# Nanobody designs against a Dyadobacter protein

The target is a carboxypeptidase regulatory-like domain-containing protein from Dyadobacter sp. CECT 9275.

Target sequence: MLKILRLTPAFVGLSCGKDFPDAPTIVTGEVIDEAGAPVSGVLFILLGTKNSGLGSVSIFKETDESGINGKFHIEKVIPNDSKTTELLPADNEFYTFGLTHNIFLKKGDQYIILGNSIPIVPDKYGMTLIYRFKVVKK

Starting nanobody, numbered sequentially: QVQLVESGGGLVQSGDSLRLSCTASGRNFRLYDMGWYRQAPGKRRELVADIDTNGNTIYADSVKGRFTISRDNTKDTVYLQMNSLKPEDTAVYYCNAFHMRRREAYWGKGTQVTVSS

Predicted structure:
Amino acid sequence: MLKILRLTPAFVGLSCGKDFPDAPTIVTGEVIDEAGAPVSGVLFILLGTKNSGLGSVSIFKETDESGINGKFHIEKVIPNDSKTTELLPADNEFYTFGLTHNIFLKKGDQYIILGNSIPIVPDKYGMTLIYRFKVVKK
Amino acid sequence: QVQLVESGGGLVQSGDSLRLSCTASGRNFRLYDMGWYRQAPGKRRELVADIDTNGNTIYADSVKGRFTISRDNTKDTVYLQMNSLKPEDTAVYYCNAFHMRRREAYWGKGTQVTVSS
Repeated sequence: MLKILRLTPAFVGLSCGKDFPDAPTIVTGEVIDEAGAPVSGVLFILLGTKNSGLGSVSIFKETDESGINGKFHIEKVIPNDSKTTELLPADNEFYTFGLTHNIFLKKGDQYIILGNSIPIVPDKYGMTLIYRFKVVKK
Repeated sequence: QVQLVESGGGLVQSGDSLRLSCTASGRNFRLYDMGWYRQAPGKRRELVADIDTNGNTIYADSVKGRFTISRDNTKDTVYLQMNSLKPEDTAVYYCNAFHMRRREAYWGKGTQVTVSS
């Protein structure tokens, strides 16, 4: 009678891995200074990793620098084997975040200091994600 | 801090091969992911190939099967072997060093590759 607990077909989808959208994830936004003027030359990296043995390996790195208008744009179809995906502002010859400048991410009506990367969860894959940053000289 | 110097660019014909080299100065080359990016006029800089500290590689779809990235940690040098070159490969090629944990990126000044039909 209680063979109904054998509704094991629910496990089939999980054993086949992830089926992320074929549509690209679009990561875009703008960077401003304290006065609201555009900030150019900020390097952004969209980074994906997968499991490899006991650790992880990078499987994609997509980059863009903020332009003269302060805007950046990255597109990537997230591979099904991506374990993590994150957006990070990287240091370069112009900006060293935490030393020469701080970078803030807009959340709601406030800019909060960004101490690390921004994770992008699988529920957001295939969507357009718009970020606003502020860069402040220390 | 890391300084990167690219070499090996030039003018070649469609179907030719070319090998780019990038030599790093500074310490701890083996701790950096190394990469090649390219930028054609009016286009955004795009990843061509990346090789991490363990030798795992990433390639752009447009170059898979034609380009090979490799590194020699004894010479602090990363290479890009470019075979079956096409006019669409014409760009300035930039060497990149990325320290994953420190979130630091360094760029070379680039080397021009021009592929004529």

All structures and shifts in binding described here were computed, and none was checked by measurement.

## CDR3 and the target's loop around D91

The first design changed A to P at position 105, where the binder's alanine made a backbone hydrogen bond with target D91. Predicted affinity stayed about level, so the starting nanobody remained the baseline. In a shifted pose, proline rested against target A90 and D91. It has no backbone NH to donate, and the hydrogen bond disappeared, though new salt bridges from binder R45 may have compensated.

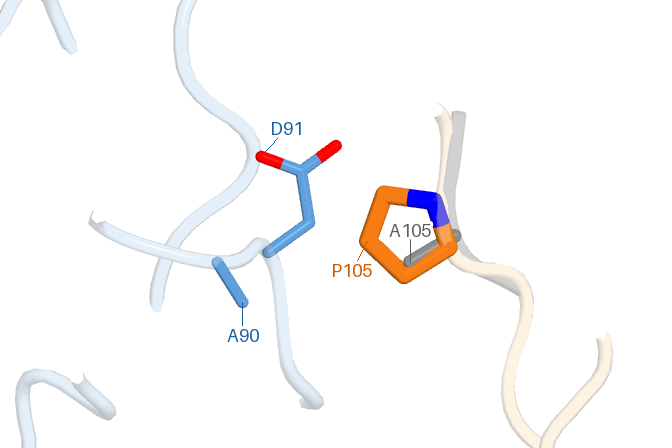
A to P at position 105 near target A90 and D91, with the old binder laid onto the new pose, the old side chain gray, the new one orange and target residues blue. Here and below, any dashes link polar atoms that lie close in one sampled model; the description keeps to bonds found in a majority of the models.

The same D91-bonded alanine was next changed from A to W at position 105. The modelled interaction got stronger, and this became the baseline. The pose shifted, and tryptophan met target I45 as well as A90 and D91. Its large ring probably covered nonpolar surface beyond alanine's reach.

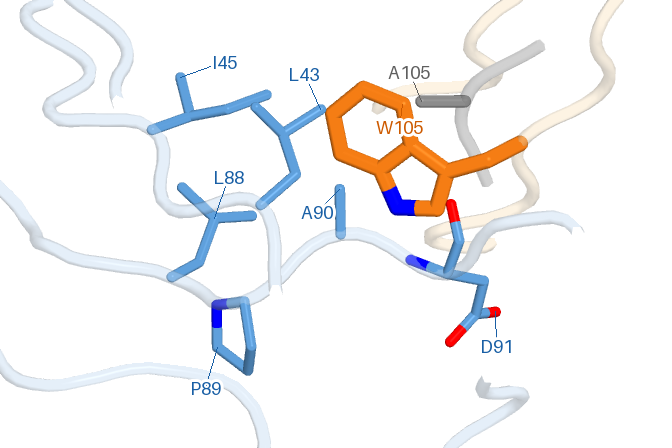
A to W at position 105, with target L43, I45 and L88 through D91.

Binder R103 formed a salt bridge with target E86 and lay against L88. Changing R to H at position 103 was predicted to be harmless but no gain, and was not kept. Histidine touched target N116 instead, suggesting that the bridge was dispensable.

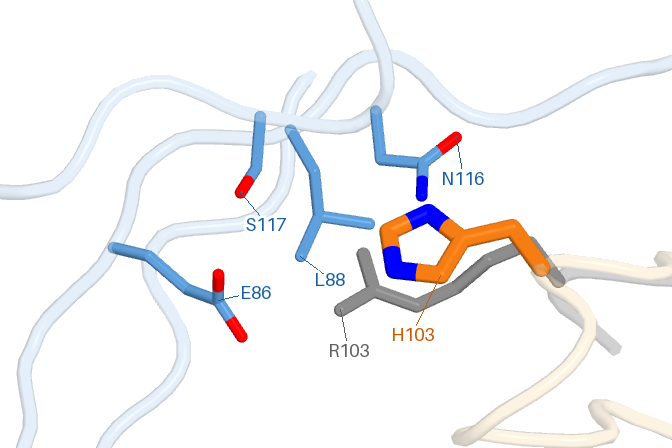
R to H at position 103, with target E86, L88, N116 and S117.

## Target K61 and the I45 patch

In CDR2, binder D50 sat against target K61 in a salt bridge. With D to K at position 50, predicted affinity was far lower. No reliable pose emerged, plausibly because an attraction had given way to repulsion between lysines.

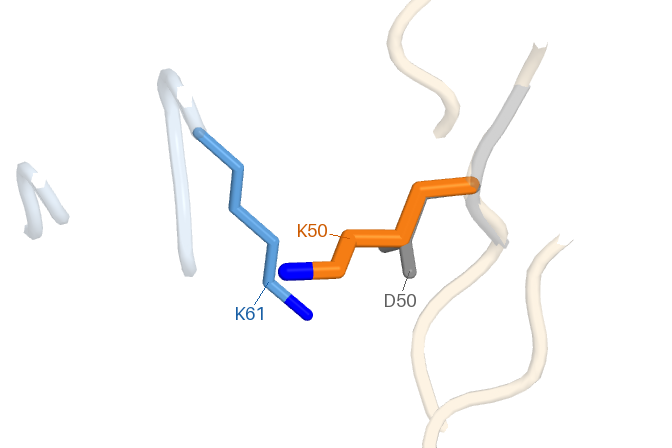
D to K at position 50 near target K61, with the variant laid onto the earlier design's pose.

Another design changed W to G at position 105, removing the ring that touched target I45, A90 and D91. The modelled interface deteriorated, and tryptophan stayed. Glycine only grazed D91, consistent with a need for bulk to reach I45.

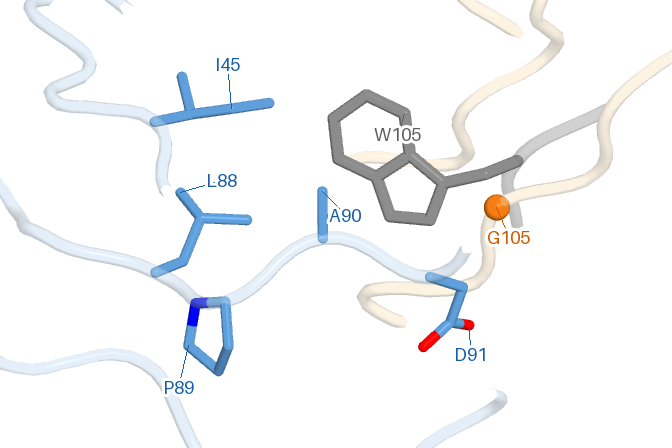
W to G at position 105, with target I45 and L88 through D91.

The aspartate paired with target K61 was then changed from D to Y at position 50. This was expected to reduce affinity sharply, and the complex could not be modelled with confidence. Tyrosine is bulky and uncharged, so it presumably could not stand in as the lysine's partner.

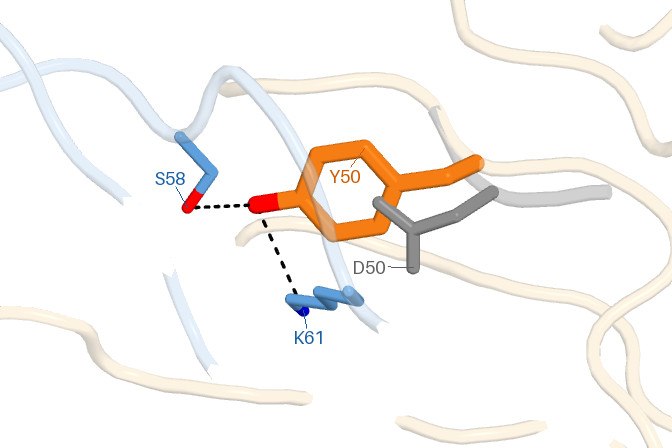
D to Y at position 50, with target S58 and K61.

One design combined R to S at position 30 with W to A at position 105. The CDR1 arginine had no consistent target contact, while the tryptophan lay against target I45, A90 and D91. Together the changes were predicted to be harmful and were dropped. The pose was uncertain. Losing the ring would fit earlier results, but a contribution from position 30 could not be excluded.

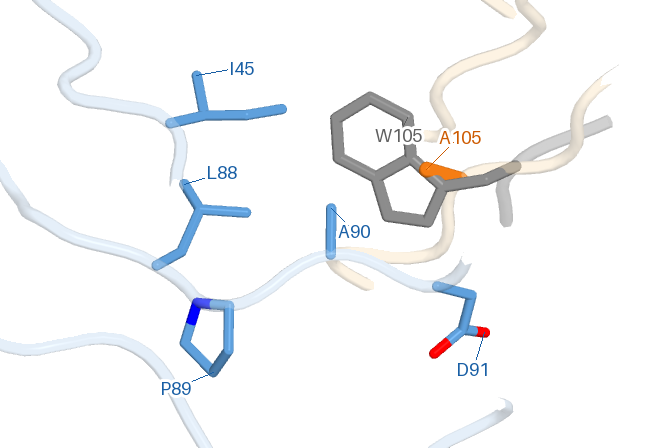
W to A at position 105, with target I45 and L88 through D91.

## The target's V57–K61 strand and the CDR3 contacts

Binder D52 only brushed target V57 and S58. After a change of D to Q at position 52, predicted affinity was higher, giving a new baseline. Glutamine settled against S58, probably because a longer, neutral side chain suited this uncharged stretch.

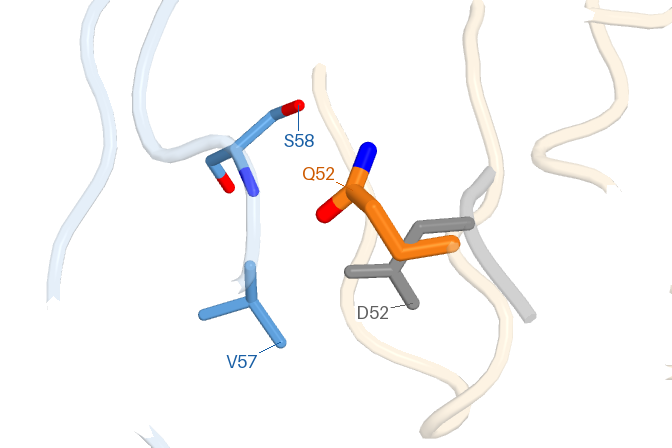
D to Q at position 52, with target V57 and S58.

In this baseline, binder R103 still bridged to target E86. The next design changed R to V at position 103. The modelled interaction got much weaker, so arginine stayed. Valine touched target N116, as the tolerated histidine had, so these contacts did not explain the large drop.

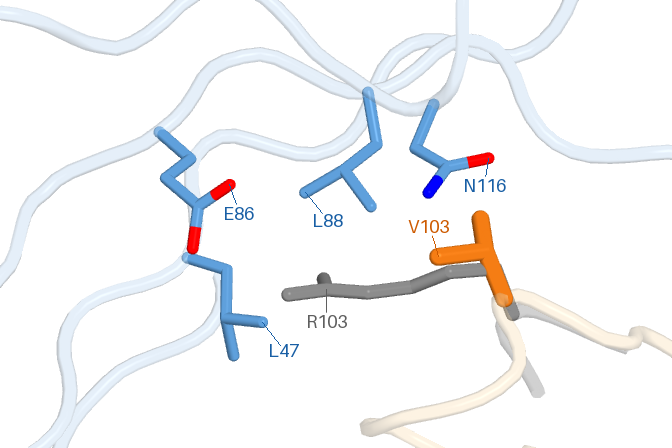
R to V at position 103, with target L47, E86, L88 and N116.

Changing D to E at position 50 lengthened the acid that paired with target K61. The modelled interface deteriorated, and the design was set aside. Glutamate kept the salt bridge and hydrogen-bonded to target S58, but binder D33 lost its own bridge to K61. Side-chain length apparently mattered here as well as charge.

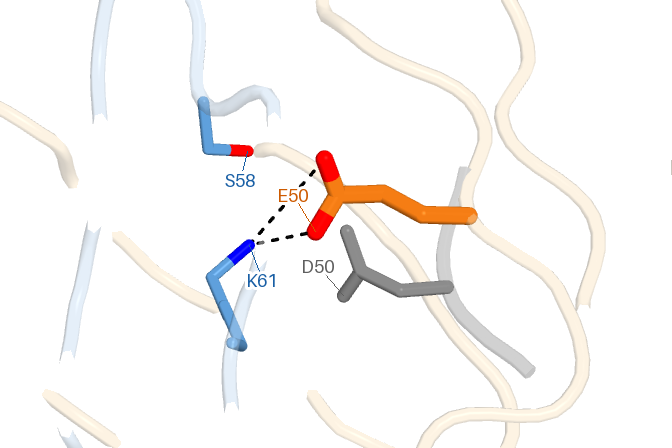
D to E at position 50, with target S58 and K61.

Two CDR3 changes came together: M to R at position 100 and E to R at position 104. The methionine had touched target T49, V57 and S58, while the glutamate had no lasting contact. The pair was expected to enhance affinity and joined the baseline. Binder R100 hydrogen-bonded to target S58, and binder R104 formed a salt bridge with target D91 and a hydrogen bond to the backbone of target F97. Binder W105 gained a backbone bond to D91, although binder D33 lost its bridge to K61. Replacing an acid with a base near D91 may have helped, but neither change was tested alone.

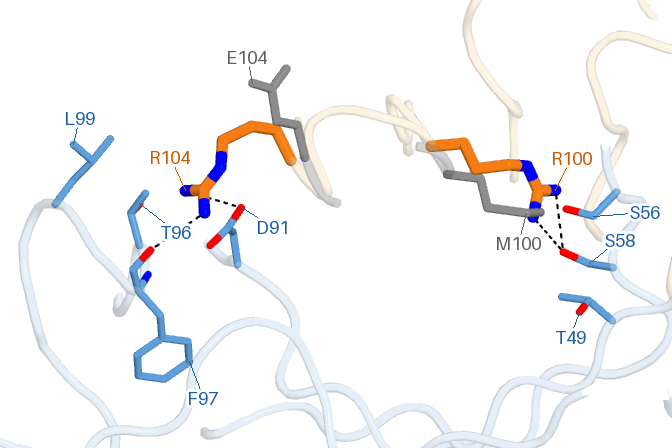
M to R at position 100 and E to R at position 104, with target T49, S56, S58, D91, T96, F97 and L99.

Binder F98 had no stable target contact in this baseline. Changing F to Y at position 98 left predicted affinity essentially unchanged and was not carried forward. Tyrosine found no steady partner either, so its hydroxyl seemingly added nothing.

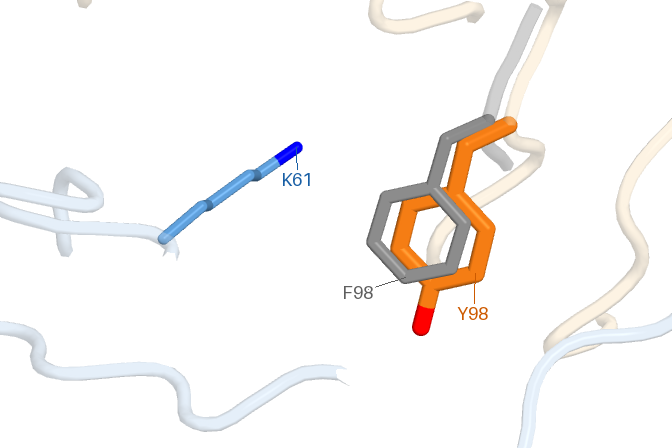
F to Y at position 98, with target K61.

Binder I58 lay along target S58, I59 and F60. With I to L at position 58, the modelled interaction was about as strong, and isoleucine stayed. Leucine covered the same stretch and reached target K61, while binder N56 lost a hydrogen bond to the backbone of target S58. Either aliphatic shape appeared to fit.

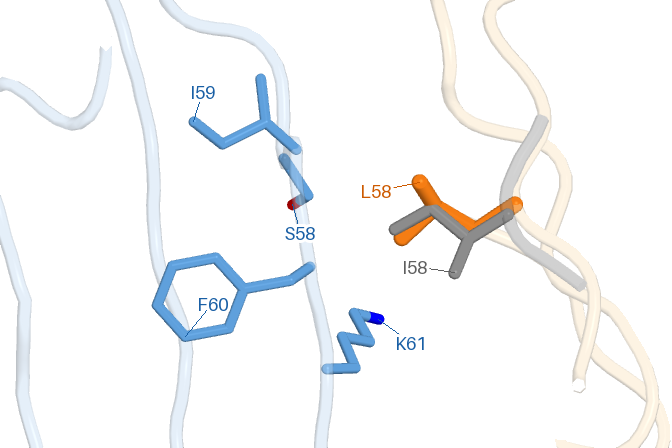
I to L at position 58, with target S58, I59, F60 and K61.

The change of R to V at position 103 was then made on the baseline carrying R100 and R104, where binder R103 bridged to target E86 and touched L88. Predicted affinity was higher, and valine was kept. It now nestled against target L88 and A90 and made a backbone hydrogen bond with D91. The neighboring changes had perhaps repositioned CDR3 so that a small, strand-favoring residue could reach this nonpolar spot.

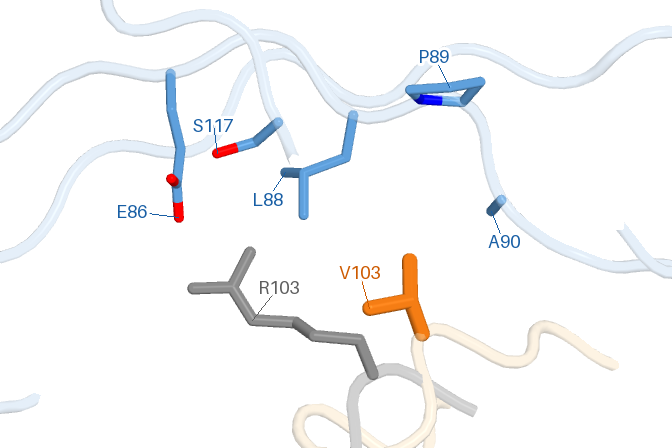
R to V at position 103, with target E86, L88, P89, A90 and S117.

Binder N56 touched target V57 and hydrogen-bonded to the backbone of target S58. Changing N to P at position 56 was predicted to be helpful and was adopted. Proline kept the V57 contact without the hydrogen bond, and binder W105 gained contact with target K61. The ring may have stiffened CDR2 while offering V57 a nonpolar surface.

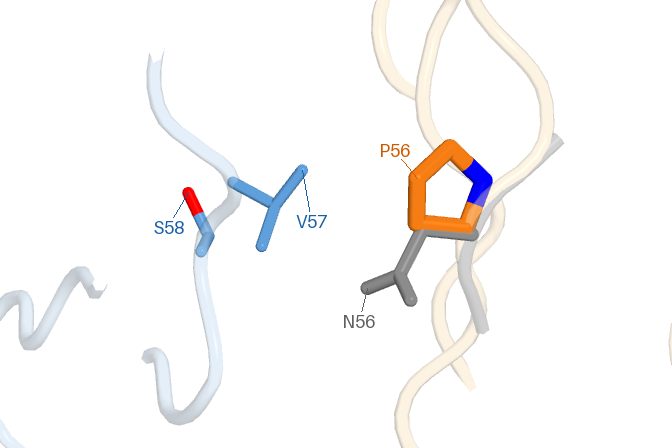
N to P at position 56, with target V57 and S58.

## The whole interface

The best design carried Q52, P56, R100, V103, R104 and W105. Its predicted affinity was far higher than the starting nanobody's, and its interface was modelled with confidence.

Final sequence: QVQLVESGGGLVQSGDSLRLSCTASGRNFRLYDMGWYRQAPGKRRELVADIQTNGPTIYADSVKGRFTISRDNTKDTVYLQMNSLKPEDTAVYYCNAFHRRRVRWYWGKGTQVTVSS

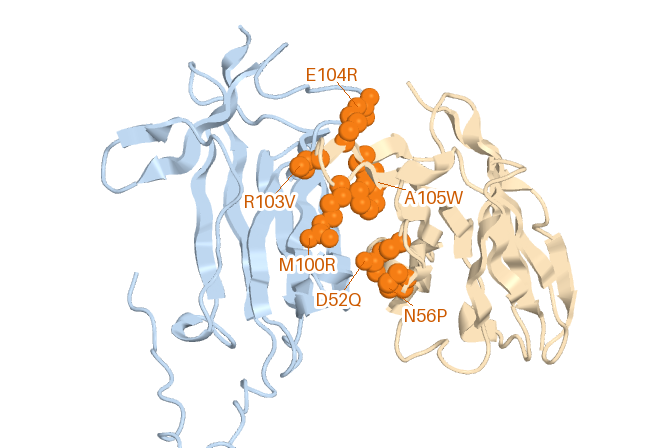
The final complex, with the target pale blue, the binder pale orange and side chains that differ from the start as orange spheres.

The predictions favored acids at binder positions 33 and 50 around target K61, with aspartate specifically at 50. Along target V57–F60, they favored glutamine at binder position 52, proline at 56 and an aliphatic residue at 58. Framework Y37 and R44, never varied, met target T63 and D64 respectively.

In CDR3, the models preferred a large aromatic at 105, which finally spanned target L43, I45, K61 and T63. They also favored arginines at 100 and 104 as a pair, ending beside target L47 and D91 respectively. Valine at 103 suited target L88 and A90, but was predicted to help only with those arginines present.

The predictions argued against a basic, bulky or longer residue at binder position 50, a tiny one at 105, and judging position 103 apart from its neighbors.